Interviewer: The surface this nanobody covers on uroporphyrinogen-III C-methyltransferase is a patch of loops and helices, with two tryptophans among many charged side chains.

The target sequence is: MSVRVRRVYEPPEPDDGVRVLVDRLWPRGLSKDAAQVDEWPKALTPSTELRRRYHAGEGSYEEFGRRYEEELAAPEAVELLDRVRELAGKGTVTLLTAAKDPEESHAAVLARLLRT

The starting binder is: EVQLVESGGGVVQPGRSLRLSCAASGFTLDDYFMHWVRQAPGKGLEWIGNIIDERLIEYNPSLKSLVTISRDDSTNTLYLQMNSLRAEDTAIYYCARSYGNTIKNVGSPSGLAYWGKGTLVTVSS

A model of the two together, with the target as the first chain:
């Protein structure tokens, strides 16, 4: 099982495997053909309220991660996570985000959850 | 329970415009890929277009100039605006939700798992 995190604006690479967008909104200025996204499970993304609070500087990244994990415990999210784990069992999955620092983003939280 | 209810159909004169609605319940529209499909009398299903995201809306090239898809997330409602209607636009119009989250395969009726009952549009003078 291999789960990677990359910025969606970086060029696609063959080693990406299945490319999974984990942002709520489609990346500005990027065509569907250019992005080469395979899967877009929008219901796995953080709630608007949680994302808004974190971007406003409320709470730590660690607190954000705990709250996001709580959201991901909902039944629909569990089903979507299981589907992404199935994909990761067959090869590499690359989680994509527009976040400037993907390793300090919700995508990194999700990647850690998928690996456990 | 996932439900889709289309409305706004009826008899309309050629050249007029019509807006169809699709009220969704049991899920959040913004979380999924939504489509409009129609079936004219005696014909197969014809894909009209989808809305994957407000920034990613795709249309059947043959209908692109005649239709606009939009949604209102505050009311969980999908819309189809149709302009300059002709007799050949007479059909049952359906809204539908994609089966999964695979983005590369949107645009085919075979990938649609949840369908409304449809609303009939008759274009007649």
């Amino acid at each position: 099982m291999s789960v990677r995190v990359r910025r969606v604006y970086e060029p696609p690479e063959p080693d990406d495997g299945v490319r999974v967008l984990v942002d709520r909104l489609w990346p500005r200025g990027l065509s569907k053909d250019a992005a080469q996204v395979d899967e877009w499970p929008k219901a796995l993304t953080p709630s608007t309220e949680l994302r808004r609070r974190y971007h406003a500087g409320e709470g730590s990244y660690e607190e954000f991660g705990r709250r996001y994990e709580e959201e991901l415990a909902a039944p629909e999210a569990v089903e979507l996570l299981d589907r992404v784990r199935e994909l990761a069992g067959k090869g590499t999955v690359t989680l994509l985000t527009a976040a400037k620092d993907p390793e300090e983003s919700h995508a990194a939280v999700l990647a850690r959850l998928l690996r456990t | 329970e996932v439900q889709l209810v289309e409305s706004g159909g009826g008899v309309v004169q050629p050249g007029r415009s019509l807006r169809l609605s699709c009220a969704a319940s049991g899920f959040t529209l913004d979380d999924y890929f939504m489509h409009w499909v129609r079936q004219a009398p005696g014909k197969g299903l014809e894909w009209i277009g989808n809305i994957i995201d407000e920034r990613l809306i795709e249309y059947n090239p043959s209908l692109k100039s005649l239709v606009t898809i939009s949604r209102d997330d505050s009311t969980n409602t999908l819309y189809l605006q149709m302009n300059s209607l002709r007799a050949e636009d007479t059909a049952i119009y359906y809204c539908a939700r994609s089966y999964g989250n695979t983005i590369k395969n949107v645009g085919s009726p075979s990938g649609l798992a949840y369908w409304g009952k449809g609303t009939l549009v008759t274009v007649s003078s």

How do they meet?

Designer: Every structure and outcome here is a prediction, and none rests on a binding measurement. The binder's CDR1 loop pairs aspartates with target Arg24 and Lys42, CDR2 covers target Trp26 and Trp40, and CDR3 forms backbone hydrogen bonds along target Asp38 to Trp40.

Interviewer: Take the binder mutations aspartate 53 to glutamate and threonine 102 to lysine. In CDR2, Asp53 touches both tryptophans and pairs with target Lys42; in CDR3, Thr102 hydrogen-bonds to target Glu39. Is this design likely to be stickier?

Designer: No, likely far less sticky, so the start remains the working design. No reliable bound arrangement emerges, leaving the cause unclear.

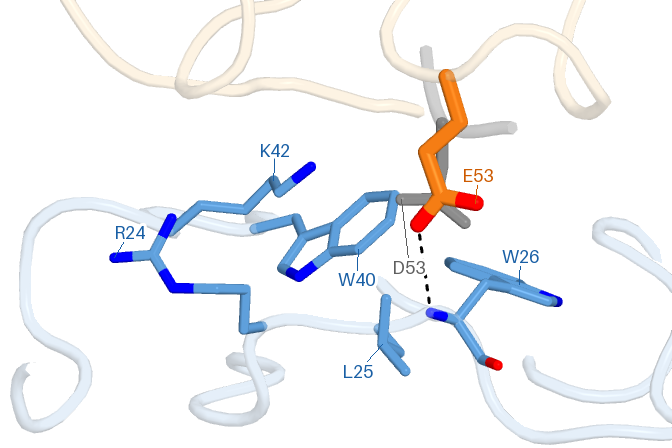
Aspartate 53 to glutamate near target Trp26, Trp40 and Lys42, with the old side chain gray, the new one orange and target residues blue. The close-ups each come from a single predicted structure, whose polar contacts are dashed; a bond that most other predictions lack is treated as absent in the text.

Interviewer: In CDR3, Lys104 forms a salt bridge with target Asp38, while Pro109 has no stable contact. Do lysine 104 to arginine and proline 109 to isoleucine make a better binder?

Designer: No, predicted binding is about the same, and neither is adopted. Arginine keeps the bridge and isoleucine finds no partner, so either positive side chain seems to serve.

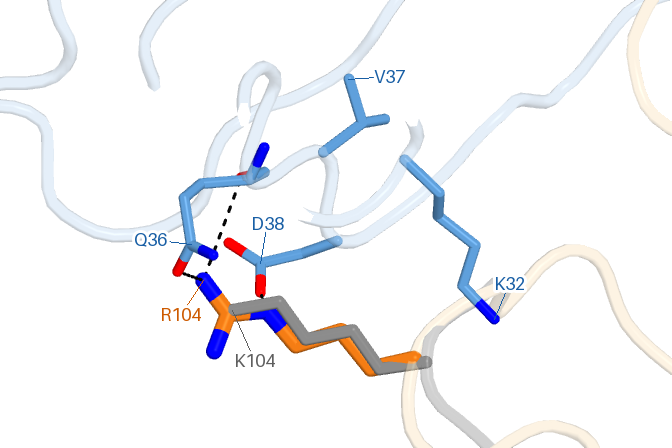
Lysine 104 to arginine near target Gln36, Val37 and Asp38.

Interviewer: Serine 98 to proline, tyrosine 99 to serine and proline 109 to isoleucine all alter CDR3 positions without lasting target contacts. Do they reduce the hold?

Designer: No, the modelled hold becomes firmer, and this becomes the working design. Ser99 grazes target Leu80 and Arg83. Binder Leu56 and Asn101 gain contacts with target Trp40, although binder Asp53 loses its salt bridge. Pro98 and Ile109 stay out of the interface, so the benefit may come through loop shape.

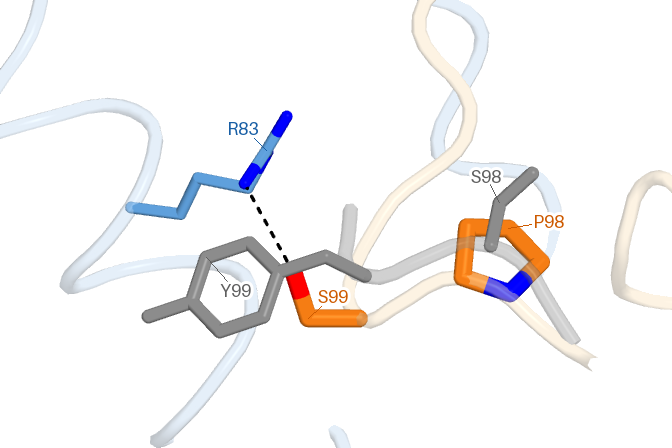
Tyrosine 99 to serine and serine 98 to proline near target Arg83, with the old binder laid onto the new pose.

Interviewer: Binder Thr102 now hydrogen-bonds to target Glu39 and Arg83, beside Ser99's light contact. What happens with serine 99 to tyrosine and threonine 102 to glycine?

Designer: Predicted binding gets much weaker, so both are dropped. Tyr99 settles against nothing on the target, and Gly102 keeps only a backbone bond to Glu39. Losing threonine's hydroxyl and loosening the loop could explain it, though tyrosine may contribute.

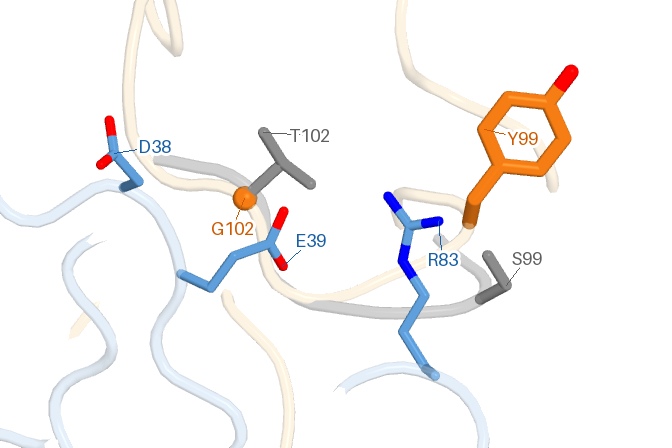
Threonine 102 to glycine and serine 99 to tyrosine near target Asp38, Glu39 and Arg83.

Interviewer: In CDR1, Asp31 pairs with target Arg24 and rests on Ala43, but lies near the target's negative Glu76. In CDR2, Arg55 brushes target Trp26. What is expected of aspartate 31 to arginine with arginine 55 to threonine?

Designer: Binding is likely impaired relative to the working design, which stands. Arg31 pairs with Glu76 instead of Arg24, Thr55 has no partner, and binder Asp30 and Lys104 lose bridges to target Lys42 and Asp38. Relieving the repulsion apparently doesn't repay those losses.

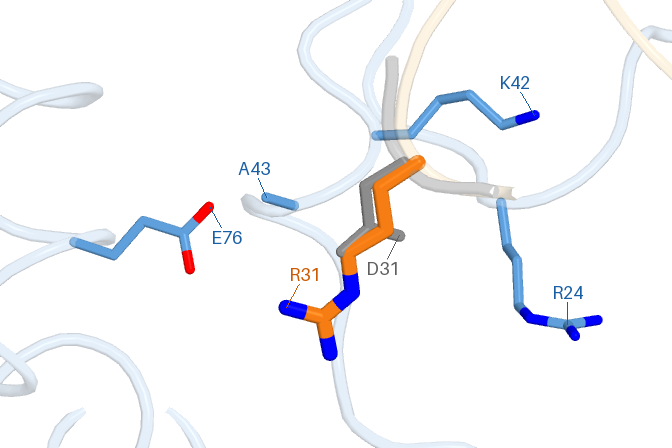
Aspartate 31 to arginine near target Arg24, Lys42, Ala43 and Glu76.

Interviewer: In CDR3, Gly100 skims target Arg83, and Asn101 lies against target Trp40, hydrogen-bonding to its backbone. Are glycine 100 to serine and asparagine 101 to phenylalanine likely to make the binder stickier?

Designer: No, likely less sticky, and neither is kept. Ser100 has no regular contact. Phe101 retains the backbone pairing and reaches target Pro41 and Leu80, but its ring cannot make asparagine's side-chain hydrogen bond, which may matter more than added packing.

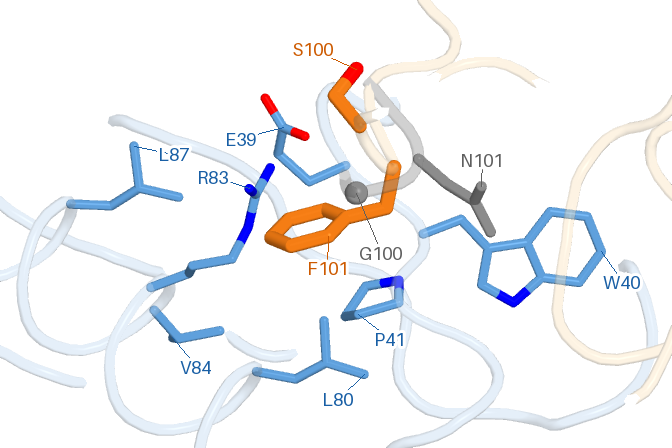
Asparagine 101 to phenylalanine and glycine 100 to serine near target Trp40, Pro41, Leu80 and Arg83.

Interviewer: Further along CDR3, Ile103 nestles among target Trp26, Val37, Asp38 and Trp40, and binder Lys104 pairs with that aspartate. Do isoleucine 103 to leucine and lysine 104 to arginine make a better binder?

Designer: Yes, they are predicted to, and both enter the working design. Leu103 trades target Trp40 for Lys32 and Glu39, while Arg104 lies against Asp38 and keeps the bridge. Leucine's branching may fit better, since arginine brings no evident gain in its earlier pairing, but neither mutation appears alone.

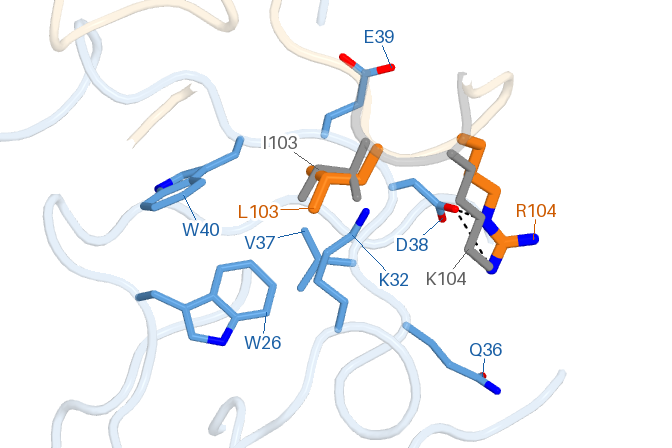
Isoleucine 103 to leucine and lysine 104 to arginine near target Trp26, Lys32, Val37 and Asp38.

Interviewer: Consider aspartate 31 to asparagine, glycine 100 to serine and leucine 112 to phenylalanine. Asp31 bridges to target Arg24, Gly100 lightly meets target Glu39, Leu80 and Arg83, and CDR3's Leu112 is outside the interface. Is the hold reduced?

Designer: Yes, the computed hold is reduced, so all are discarded. Ser100 leans on Arg83, Phe112 stays uninvolved, and Asn31 offers Arg24 a hydrogen bond in place of the salt bridge. The missing charge is a plausible cost.

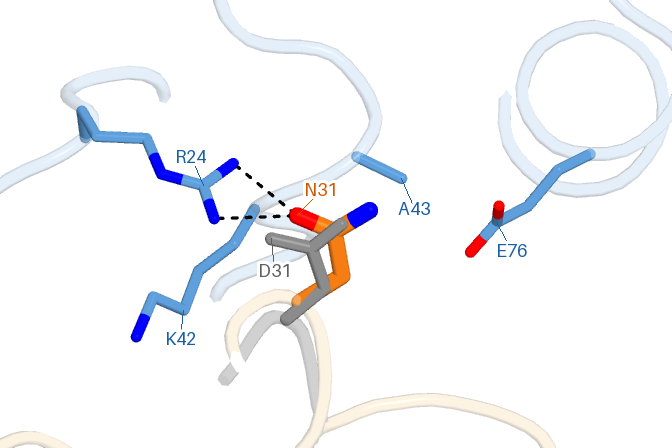
Aspartate 31 to asparagine near target Arg24 and Ala43.

Interviewer: CDR1's Tyr32 hydrogen-bonds to target Glu76, and CDR2's Ile52 sits against target Trp40 and Lys42. What happens with tyrosine 32 to tryptophan and isoleucine 52 to aspartate?

Designer: Expected binding gets far weaker, and the working design stays. The binder has no dependable placement, so contacts cannot explain it. Chemically, losing tyrosine's hydroxyl or pressing a charge against Trp40 could each hurt.

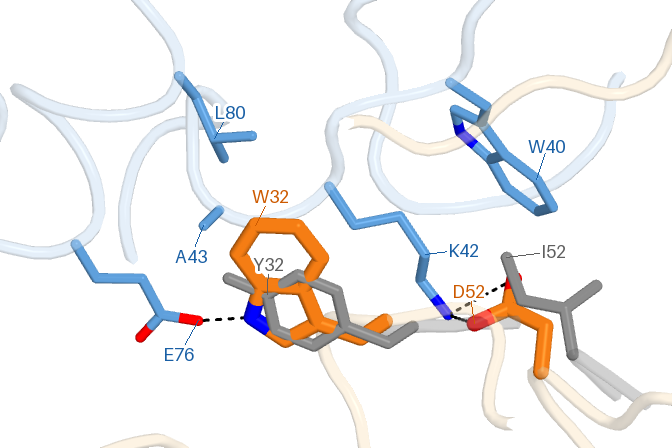
Tyrosine 32 to tryptophan and isoleucine 52 to aspartate near target Trp40, Lys42 and Glu76.

Interviewer: CDR1's Phe33 touches target Trp40, and CDR2's Leu56 touches target Trp26, Lys32 and Trp40. Give the expected outcome of phenylalanine 33 to tyrosine with leucine 56 to phenylalanine.

Designer: Likely comparable to the working design, so neither carries forward. Phe56 keeps leucine's partners. Tyr33 leaves Trp40 to hydrogen-bond with target Lys32, while binder Leu103 picks up Trp40, so the exchanges may cancel.

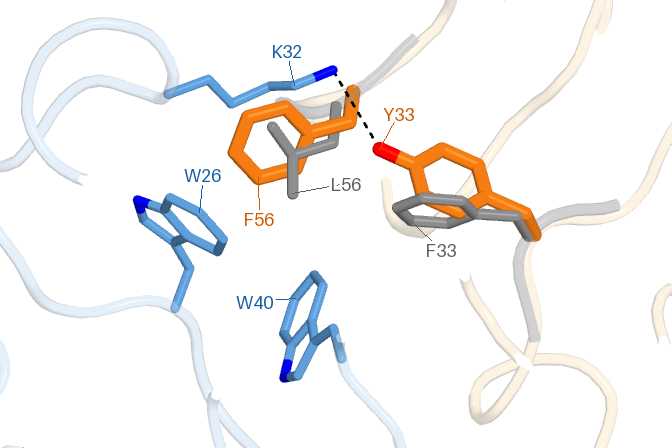
Leucine 56 to phenylalanine and phenylalanine 33 to tyrosine near target Trp26, Lys32 and Trp40.

Interviewer: Binder Asp31 and Asn101 still engage target Arg24 and Trp40, respectively. Are aspartate 31 to phenylalanine and asparagine 101 to glycine likely to make it stickier?

Designer: No, likely much less sticky, and both are set aside. Phe31 rests on target Lys42, Ala43 and Glu76 without the Arg24 bridge, and Gly101 retains only the backbone pairing. Removing polar anchors from two loops probably compounds the damage.

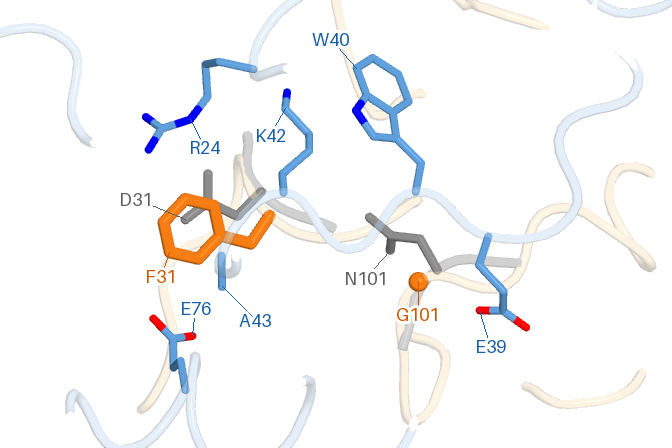
Aspartate 31 to phenylalanine and asparagine 101 to glycine near target Arg24, Trp40, Lys42 and Glu76.

Interviewer: CDR2's Glu58 pairs with target Lys32, while binder Thr102 bonds to target Glu39 and the Asp38 backbone. Do glutamate 58 to tryptophan and threonine 102 to asparagine make a better binder?

Designer: No, a worse one by prediction, so neither stays. Trp58 lies on Lys32 with no charge to offer. Asn102 keeps Glu39 but loses Asp38, and neighboring Leu103 sheds some packing. Either mutation could be responsible.

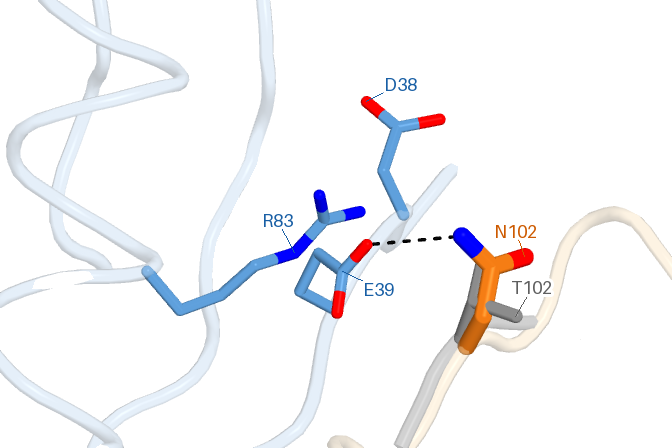
Threonine 102 to asparagine near target Asp38, Glu39 and Arg83.

Interviewer: Glutamate 58 to aspartate shortens that same partner of target Lys32, and alanine 113 to glutamate alters a CDR3 residue outside the interface. Do they reduce the hold?

Designer: No, the predicted hold becomes firmer, and the working design takes both. Asp58 keeps the bridge, and Glu113 makes no lasting contact. Binder Ile52 and Ser99 gain hydrogen bonds to target Lys42 and Arg83, suggesting better seating, which either mutation might cause.

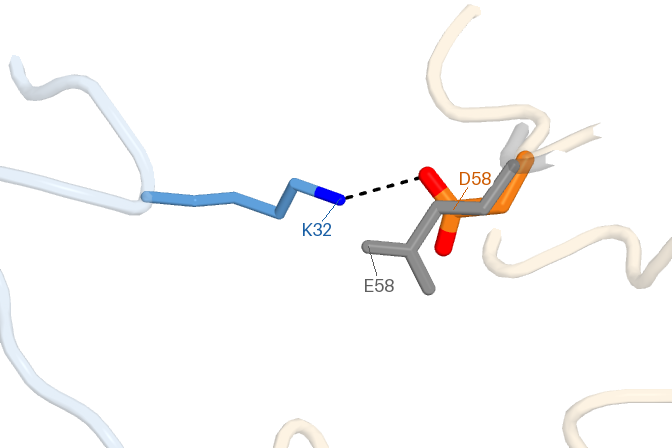
Glutamate 58 to aspartate beside target Lys32.

Interviewer: Binder Asp31 retains its bridge to target Arg24, and Gly100 just reaches target Glu39 and Arg83. What happens with aspartate 31 to leucine and glycine 100 to glutamate?

Designer: Modelled binding gets weaker, so both are rejected. Leu31 lies against target Arg24, Lys42 and Ala43, but the salt bridges from binder positions 30 and 31 vanish. Glu100 touches Arg83 yet approaches the negative Glu39. Both electrostatic changes look unfavorable.

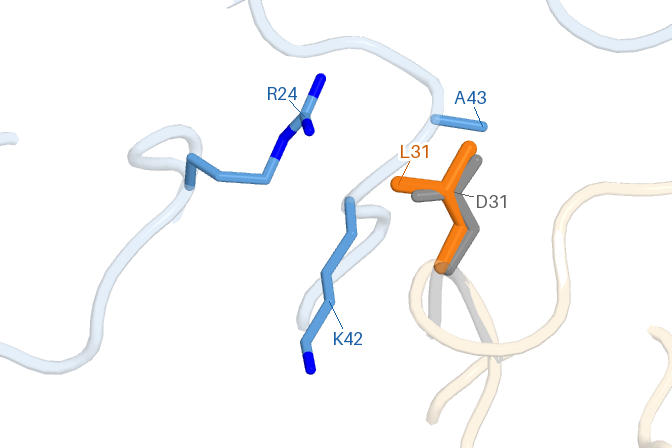
Aspartate 31 to leucine near target Arg24, Lys42 and Ala43.

Interviewer: With binder Asp31 paired to target Arg24 and Ser99 bonded to target Arg83, what is expected of aspartate 31 to methionine and serine 99 to tyrosine?

Designer: Binding is likely impaired, leaving the working design unchanged. Met31 packs as leucine does, with the same bridges lost, and Tyr99 only grazes target Glu79, Leu80 and Arg83. Nonpolar contact seems a poor substitute for these polar bonds.

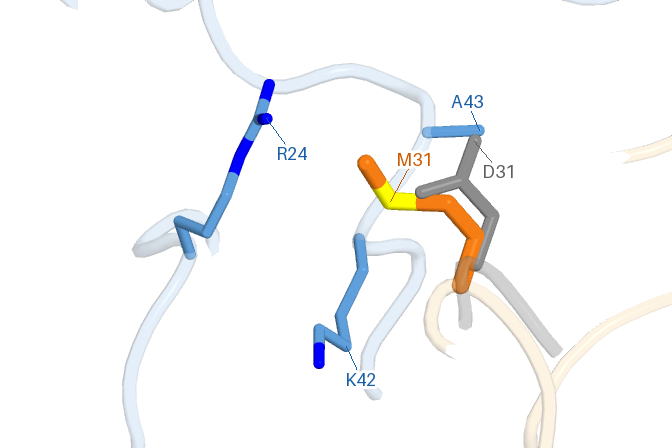
Aspartate 31 to methionine near target Arg24, Lys42 and Ala43.

Interviewer: Take aspartate 58 to glutamate, asparagine 101 to aspartate and leucine 103 to isoleucine. Asp58 pairs with target Lys32, Asn101 bonds to target Trp40, and Leu103 spans target Trp26, Lys32 and Val37 through Glu39. Is this likely stickier?

Designer: No, likely far less sticky, and none is kept. There is no trustworthy pose to inspect. Glu58 and Ile103 are tolerated in earlier designs, so suspicion falls on Asp101, whose side chain cannot donate a hydrogen bond and adds negative charge near target Glu39.

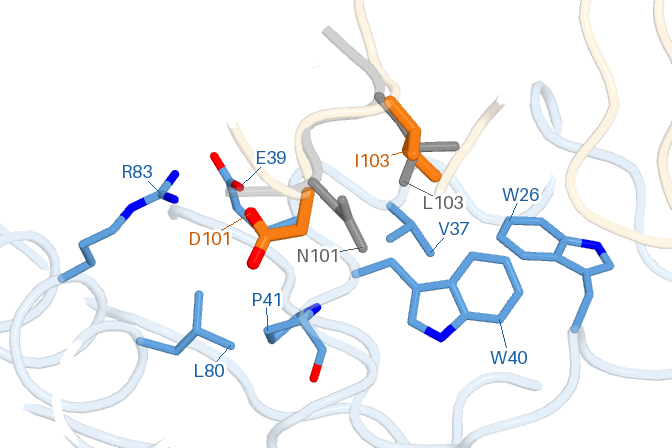
Leucine 103 to isoleucine and asparagine 101 to aspartate near target Trp26, Val37, Glu39 and Trp40.

Interviewer: Which design comes out best overall?

Designer: The one carrying Asp58, Pro98, Ser99, Leu103, Arg104, Ile109 and Glu113. It is predicted to bind far better than the start, with a confidently modelled interface.

Its sequence is: EVQLVESGGGVVQPGRSLRLSCAASGFTLDDYFMHWVRQAPGKGLEWIGNIIDERLIDYNPSLKSLVTISRDDSTNTLYLQMNSLRAEDTAIYYCARPSGNTLRNVGSISGLEYWGKGTLVTVSS

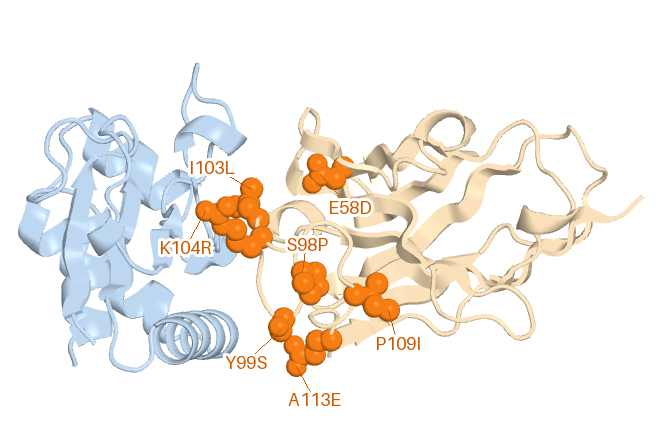
The whole final complex, with the target pale blue, the binder pale orange and side chains that differ from the start as orange spheres.

Interviewer: What does this target want from a binder?

Designer: The predictions favor aspartates at binder positions 30 and 31 for the target's Arg24 and Lys42 patch, tyrosine at 32 for target Glu76, and an acid at 58 for target Lys32. Hydrophobic side chains at 33, 52, 56 and 103 cover the target's tryptophans, with some latitude at 33 and 56.

In CDR3, they favor backbone pairing with target Asp38 and Trp40, supported by binder Asn101, Thr102, Leu103 and a positive residue at 104, with small residues at 99 and 100 near target Arg83.

Because the mutations come in groups, individual preferences remain inferences. Still, the predictions argue against removing the charge at 31, adding one at 52, enlarging 99 or 100, or giving up the side-chain hydrogen bonds at 101 and 102.